Nanobody swaps against a MafI family immunity protein

The target is a MafI family immunity protein, or possibly one domain of it, and the binder is a 124-residue nanobody (VHH).

Target sequence: MTHDLNMLLEQYNLANYDCDGDFEDYYWSVAEWIGQTVFSHGTIRKHDILELLCDLLEISEDQINVDDVDDFLTEVYEVIE

Starting nanobody: QVQLQESGGGLEQAGDSLRLSCAASGLTSSRGVMGWFRQAPGKEREFVAYIFLSGGLTYYTNSVKGRFTISRDNAKNTVYLQMNSLKPEDTAVYYCARRRRGGISPVDPDSYYWGQGTQVTVSS

In silico complex, binder last:
Amino acid sequence: MTHDLNMLLEQYNLANYDCDGDFEDYYWSVAEWIGQTVFSHGTIRKHDILELLCDLLEISEDQINVDDVDDFLTEVYEVIE
Amino acid sequence: QVQLQESGGGLEQAGDSLRLSCAASGLTSSRGVMGWFRQAPGKEREFVAYIFLSGGLTYYTNSVKGRFTISRDNAKNTVYLQMNSLKPEDTAVYYCARRRRGGISPVDPDSYYWGQGTQVTVSS
Repeated sequence: MTHDLNMLLEQYNLANYDCDGDFEDYYWSVAEWIGQTVFSHGTIRKHDILELLCDLLEISEDQINVDDVDDFLTEVYEVIE
Repeated sequence: QVQLQESGGGLEQAGDSLRLSCAASGLTSSRGVMGWFRQAPGKEREFVAYIFLSGGLTYYTNSVKGRFTISRDNAKNTVYLQMNSLKPEDTAVYYCARRRRGGISPVDPDSYYWGQGTQVTVSS
């Protein structure tokens, strides 16, 4: 699950990380905490994604592709059944 | 550089309440993750609660859900653990933790700065 969630984060690149396709571990903590949030709360919302990105990557919301988050979440729900 | 100072520990009776505080100093921000862990004698340090500082998203271990509440006051760089309906099995040293910049894993101790700990003892 964490690996699949990390791949989705890299595909969407919601935080606009400038890495020329080499993300290394940039999104891995976000992927782990998405999993933890689903496990603990049974679901994850758009606001939770934004907060995870801001707090784990230490960025402001204006650096995030907020308009893409709904599509991203749709695919997250397909991963986490 | 980040320093964490816990306070509020003590001796309580089962069924009582206690509030722990953790003041963060050094290079801190309104973004990040803080939490509480605890360690009973002869046991491994275990996760109790996390809080995400920008919006207040929280997570609790199952044994404290409904009894403990984590909260934050970003203006004071302080996190609180309100502990209600205390049980003897809550007896432990409680440690405040703050996620290191670049810390990856929620469960890896090396991902956190740690406080010195405060003792909570609950008698039956």

The site is mostly helical and rich in acidic residues. One helical stretch of the target runs from Trp28 through Trp33 to His41, and another carries Asp48, Glu51, Leu52, Asp55, Leu56 and Leu57. Target loops add Phe23, Asp25 and the segment from Glu58 to Ser60. The nanobody meets this surface with all three of its binding loops, CDR1, CDR2 and CDR3.

Numbering runs sequentially along each chain and follows no antibody scheme. All structures and binding outcomes here are computer predictions, not measurements. Each candidate is built on the running best, which at first is the starting nanobody.

1. R99I replaces a CDR3 arginine that rests against target Leu56 and hydrogen bonds to its backbone. Judged against the running best, the swap confers diminished predicted binding and is dropped. Ile99 touches target Trp33 instead. Its hydrocarbon side chain cannot donate a hydrogen bond, and the new contact apparently does not repay the loss of the hold on Leu56.

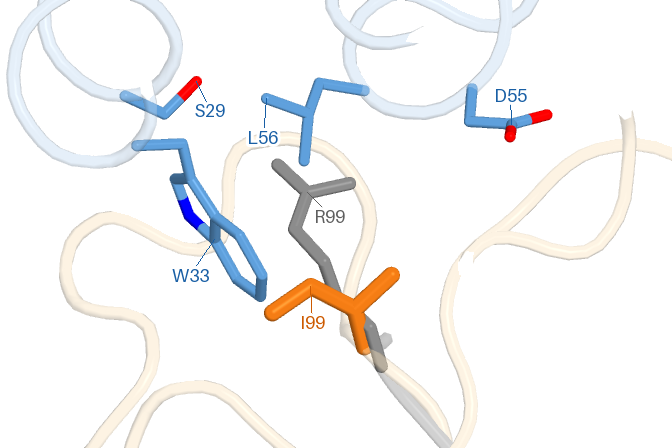
R99I is shown with target Ser29, Trp33, Asp55 and Leu56, with the old side chain in gray, the new one in orange and target residues in blue. Throughout, dashed lines are the polar contacts of just the one model drawn; the text follows the consensus of the predictions, so the two can differ.

2. S30P changes a CDR1 serine that only grazes target Asp55. The variant is predicted to bind about as strongly as the running best, which stays unchanged. Pro30 makes no lasting contact with the target. This position seems to contribute little, so losing the hydroxyl and stiffening the backbone has no clear effect.

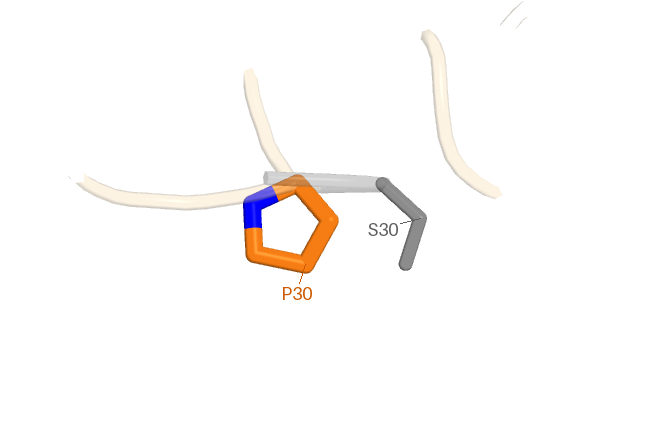
S30P is shown with no target residue near enough to be drawn.

3. S54N alters a CDR2 serine that hydrogen bonds to target Asp55 through both its backbone and its hydroxyl. Benchmarked against the running best, the variant ranks far lower for predicted binding, and Ser54 stays. No reliable bound arrangement emerges, so the contacts of Asn54 are unknown. Asparagine can also donate hydrogen bonds, but its longer side chain probably cannot reproduce the close fit of serine to the carboxylate.

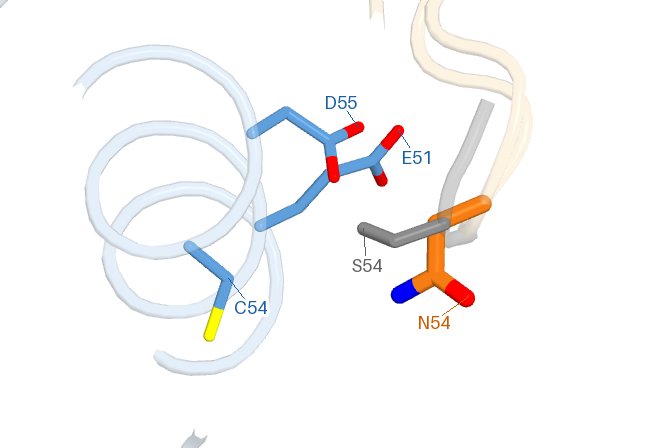
S54N is shown beside target Glu51, Cys54 and Asp55.

4. F52K replaces a CDR2 phenylalanine that lies against target Trp33, Glu51, Leu52, Asp55 and Leu56. The predicted outcome for engagement of the target is a large loss, and the swap is discarded. The variant cannot be placed on the target with confidence. Lysine might seem a match for the nearby acids, but the ring spans both helical stretches, and a flexible, charged chain is likely a poor substitute against tryptophan and leucine.

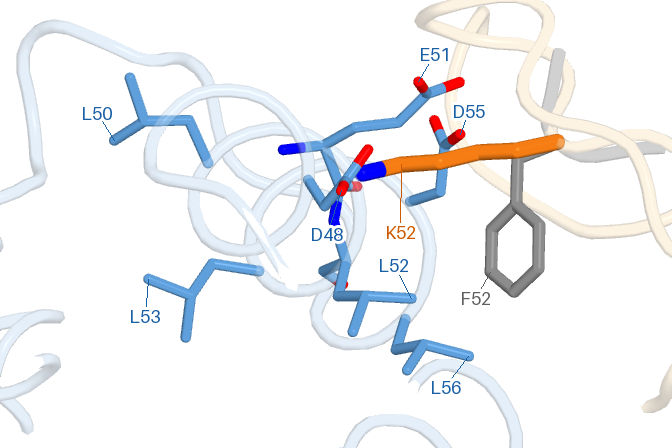
The F52K variant is laid onto the earlier design's pose, near target Glu51, Leu52, Asp55 and Leu56.

5. G32V adds a branched side chain to a CDR1 glycine whose backbone hydrogen bonds to target Asp55. In the prediction, the variant looks like a much worse binder than the running best, so Gly32 stays. Its bound position is uncertain. Valine may crowd the approach to Asp55, or it may disfavor a backbone shape that glycine adopts easily.

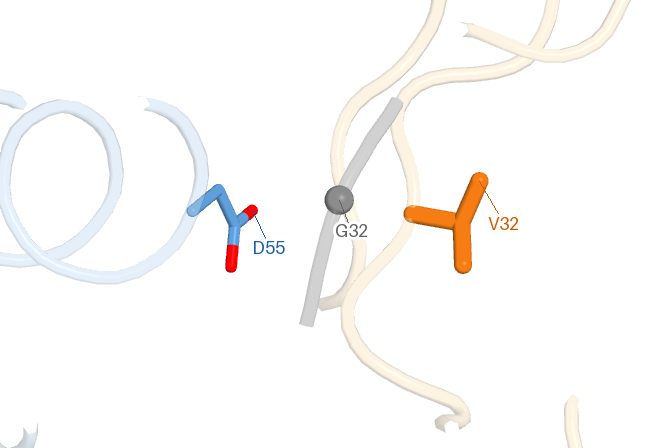
G32V is shown next to target Asp55.

6. S54I returns to the CDR2 serine whose backbone and hydroxyl both engage target Asp55. Were the binder to take on this swap, the expected result would be a large loss of binding, and it is not kept. No dependable complex is obtained. With both a polar and a nonpolar replacement faring badly, the position probably needs the small size of serine along with its hydroxyl.

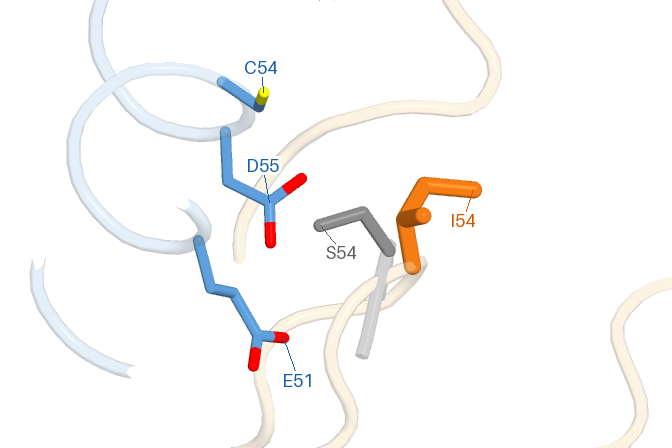
The S54I variant is laid onto the earlier design's pose, beside target Glu51, Cys54 and Asp55.

7. L53P and L57Y change two CDR2 leucines whose backbones hydrogen bond to target Asp55 and Glu51, respectively. Judged against the running best, the pair confers greatly diminished predicted binding, and neither is kept. The variant has no well-defined placement on the target. Proline lacks a backbone NH and could break the bond to Asp55, while tyrosine adds bulk, but the two effects cannot be separated here.

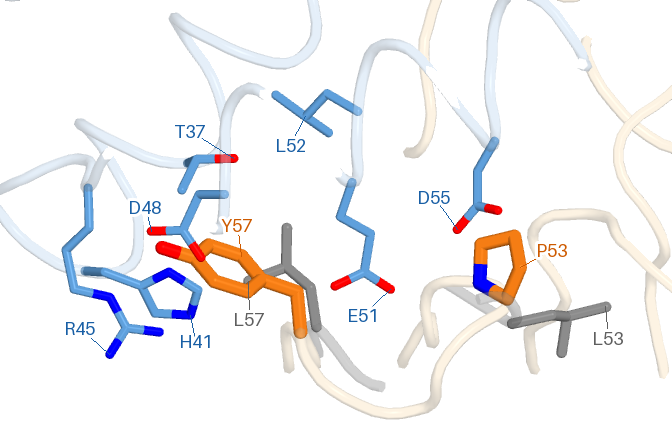
The variant with L53P and L57Y is laid onto the earlier design's pose, near target His41, Asp48, Glu51 and Asp55.

8. Y50R and G56S both fall in CDR2, where Tyr50 leans on target Trp33 and the Gly56 backbone hydrogen bonds to target Glu51. By prediction, the variant probably binds less strongly than the running best, and both swaps are dropped. Arg50 still meets Trp33, Ser56 keeps the backbone bond, and binder Leu57 gains a contact with Glu51. The contacts therefore do not explain the decline, and either swap could be responsible.

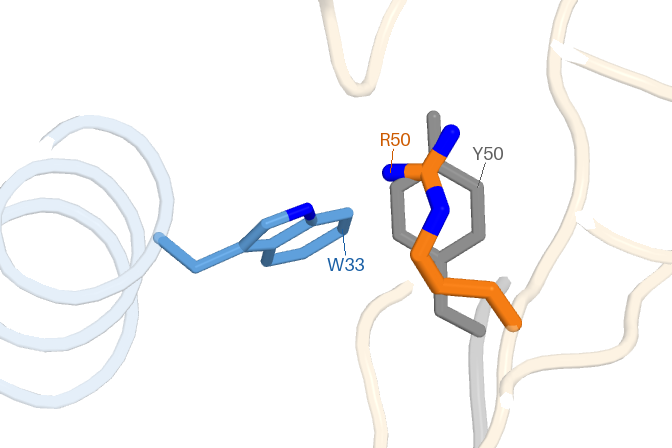
Y50R is shown against target Trp33.

9. V107T changes a CDR3 valine that has no stable contact with the target. Benchmarked against the running best, the variant ranks higher for predicted binding and becomes the new running best. Thr107 makes no stable contact either, so direct interactions do not account for the gain. Threonine keeps the branched shape while trading a methyl for a hydroxyl, which might suit solvent exposure or the conformation of the loop.

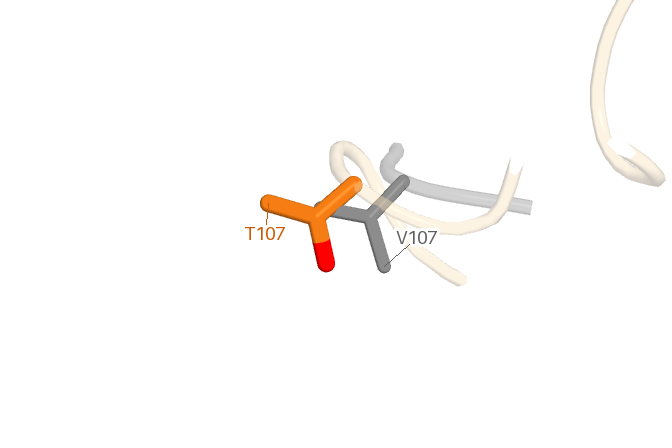
V107T is shown with no target residue within drawing range.

10. F52H puts a histidine in place of the CDR2 phenylalanine that sits among target Trp33, Glu51, Leu52, Asp55 and Leu56. The computed outcome for engagement of the target is a large loss, and Phe52 stays. No trustworthy bound structure results. Histidine is aromatic but smaller and more polar. Taken with F52K, this suggests that the position needs a substantial nonpolar surface that a ring alone does not guarantee.

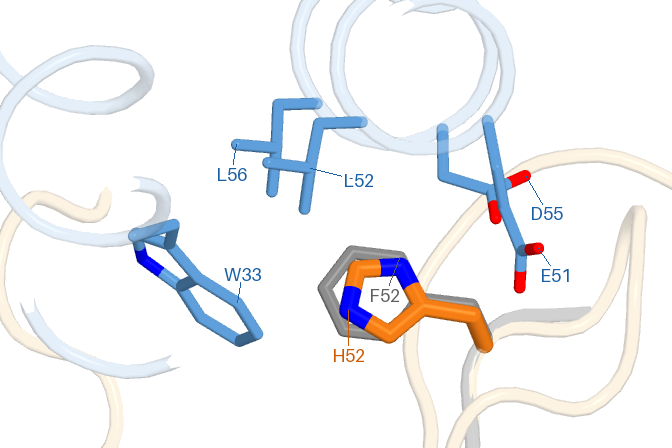
F52H is shown among target Trp33, Glu51, Leu52, Asp55 and Leu56.

11. R31K and I104R are made together. In CDR1, Arg31 lies along target Glu58, Ile59 and Ser60 and hydrogen bonds to the Ile59 backbone, while in CDR3, Ile104 touches target Trp28. As modelled, the variant looks like a better binder than the running best, and both swaps are carried forward. Lys31 keeps its contacts with Glu58 and Ile59 but loses Ser60 and the hydrogen bond. Arg104 still lies against Trp28 and adds a salt bridge to target Asp25. That charge pair is a plausible source of the gain, although neither swap is tested alone.

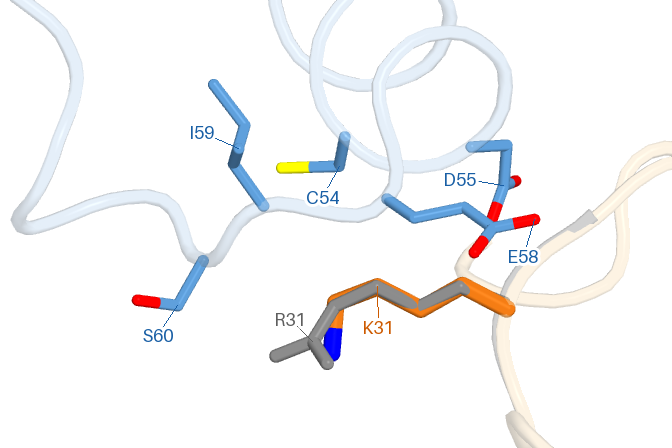
R31K is shown near target Asp55, Glu58, Ile59 and Ser60.

12. S29R replaces a serine in the binder's CDR1 that just brushes target Glu58. Were the binder to take on this swap, the predicted result would be a loss of binding, so it is left behind. Arg29 forms no persistent contact with the target, and so small a change in contacts does not clearly explain the loss. Extra positive charge near this acidic surface is apparently not enough by itself.

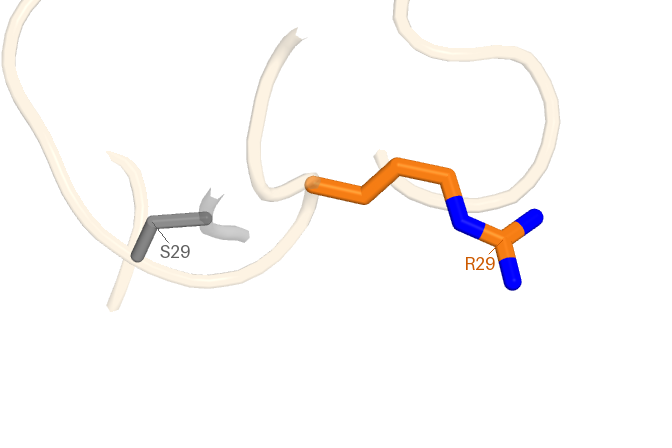
S29R is shown with the old binder laid onto the new pose and no target residue close enough to draw.

13. K31P and R101K alter CDR1 Lys31, which contacts target Glu58 and Ile59, and CDR3 Arg101, which forms a salt bridge with Glu58. Judged against the running best, the pair confers diminished predicted binding and is dropped. Pro31 touches target Asp55 instead, and Lys101 stays against Glu58 without the salt bridge. A looser hold on this target loop may be the cause, though the share due to each swap is unknown.

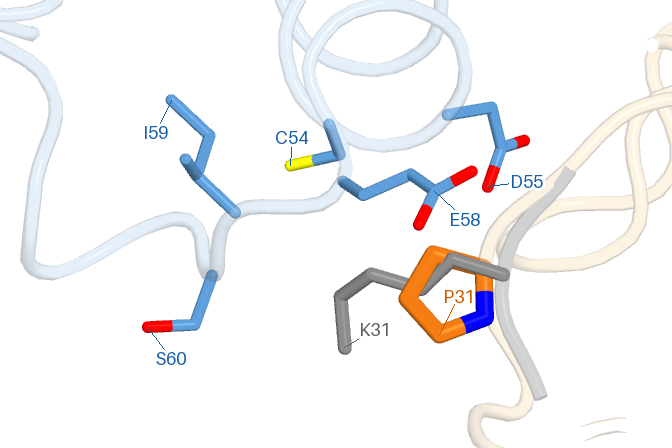
K31P is shown near target Asp55, Glu58, Ile59 and Ser60.

14. V33Q changes a CDR1 valine that sits against target Trp33. The variant is expected to bind far less strongly than the running best, and Val33 stays. Gln33 still reaches Trp33, but contacts disappear in all three binder loops: Lys31 leaves target Glu58, Leu57 leaves target Asp48, and Arg99 loses its bond to the backbone of target Leu56. The longer, polar side chain probably disturbs how the whole nanobody is seated.

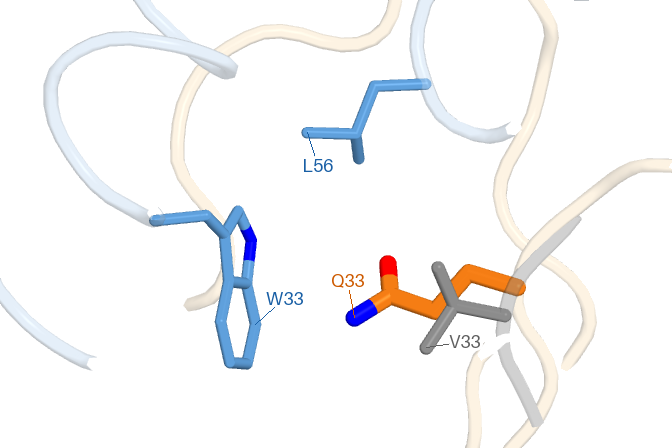
V33Q is shown with target Trp33 and Leu56.

15. R101F replaces the CDR3 arginine that forms a salt bridge with target Glu58. Benchmarked against the running best, the variant ranks higher for predicted binding, and the swap is carried forward. Phe101 settles against target Phe23, Leu57 and Glu58, while binder Tyr59 loses its contact with target Ser40. Covering the nonpolar patch at Phe23 and Leu57 is likely worth more than the salt bridge. The lysine tried here earlier also gives up that bridge, but without gaining the patch.

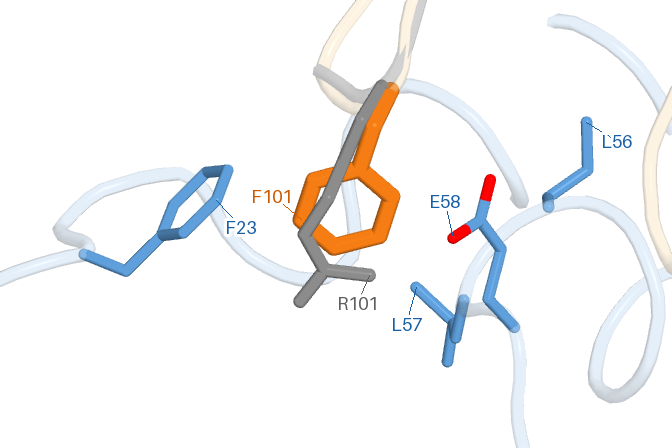
R101F is shown with target Phe23, Leu56, Leu57 and Glu58.

16. K31S and R99L are made together. Lys31 in CDR1 contacts target Glu58 and Ile59, while Arg99 in CDR3 rests on target Leu56 and hydrogen bonds to its backbone and to target Ser29. The predicted outcome for engagement of the target is a large loss, and neither swap is kept. Ser31 touches target Asp55 instead, Leu99 only skims target Trp33 and Leu56, and binder Tyr59 regains target Ser40. In light of R99I, losing the arginine's hydrogen bonds probably matters, and the shorter side chain at position 31 may add to the cost.

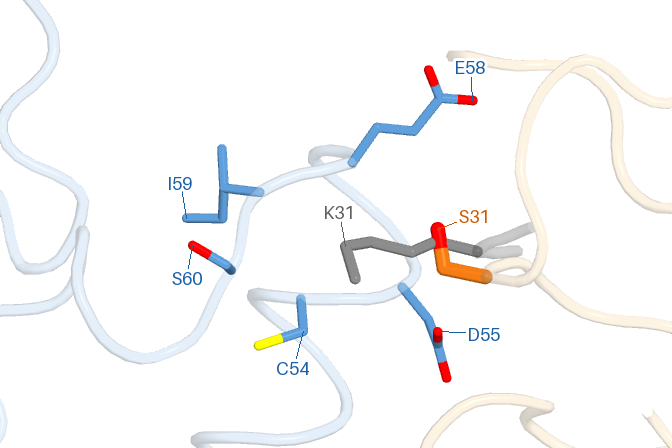
K31S is shown near target Asp55, Glu58, Ile59 and Ser60.

17. Y59K replaces a CDR2 tyrosine that now lies against target Trp33, Gln36, Thr37 and His41 and hydrogen bonds to Thr37. In the prediction, the variant looks like a much worse binder than the running best, so Tyr59 stays. No bound arrangement can be assigned with confidence. Lysine probably cannot replace the broad ring and well-placed hydroxyl that tyrosine presents to this helix.

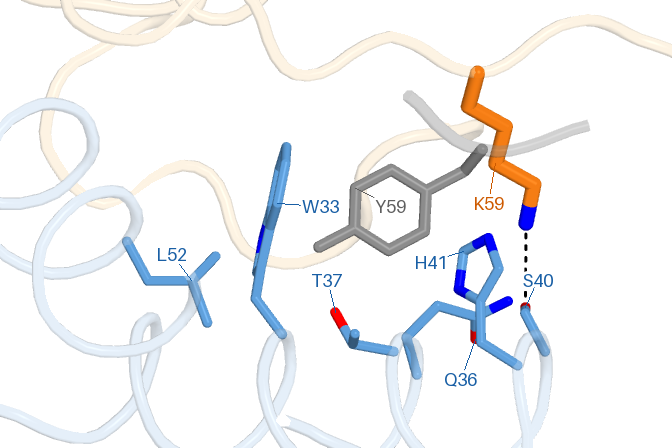
Y59K is shown with target Trp33, Gln36, Thr37, Ser40 and His41.

The overall best is candidate 15, which carries R31K, R101F, I104R and V107T. It is predicted to bind far better than the starting nanobody, and its interface is modelled with confidence.

Final nanobody: QVQLQESGGGLEQAGDSLRLSCAASGLTSSKGVMGWFRQAPGKEREFVAYIFLSGGLTYYTNSVKGRFTISRDNAKNTVYLQMNSLKPEDTAVYYCARRRFGGRSPTDPDSYYWGQGTQVTVSS

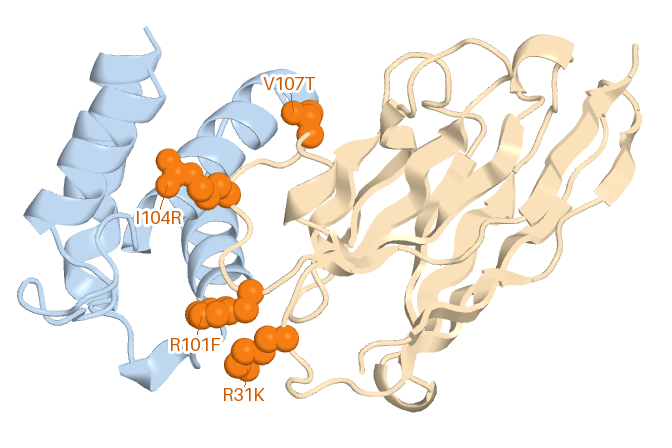
The whole final complex is shown with the target in pale blue, the binder in pale orange and the side chains that differ from the start as orange spheres.

The predictions favor a binder that fits closely around target Trp33, Glu51 and Asp55. Binder Val33, Tyr50, Phe52, Tyr59 and Pro106 surround the tryptophan, and the swaps point to a compact nonpolar side chain at 33, a hydrophobic ring at 52 and a hydrogen-bonding aromatic at 59. The two acids are held largely by the binder's backbone, at Gly32 and from Leu53 to Leu57, with glycine preferred at 32 and serine at 54.

In CDR3, the predictions favor arginine at 99 to reach the backbone of target Leu56, and phenylalanine at 101 to cover target Phe23 and Leu57. Arginine at 104, which pairs with target Asp25, is supported only in combination with lysine at 31. Threonine at 107 is favored for reasons the contacts do not reveal.

The predictions disfavor larger side chains at binder positions 32, 33 and 54, polar or charged replacements for Phe52, lysine at 59 and aliphatic residues at 99. Proline at 53 is also suspect, though it is seen only alongside another swap. Despite the target's acidity, added positive charge appears useful only where it reaches a specific partner and preserves the packing already there.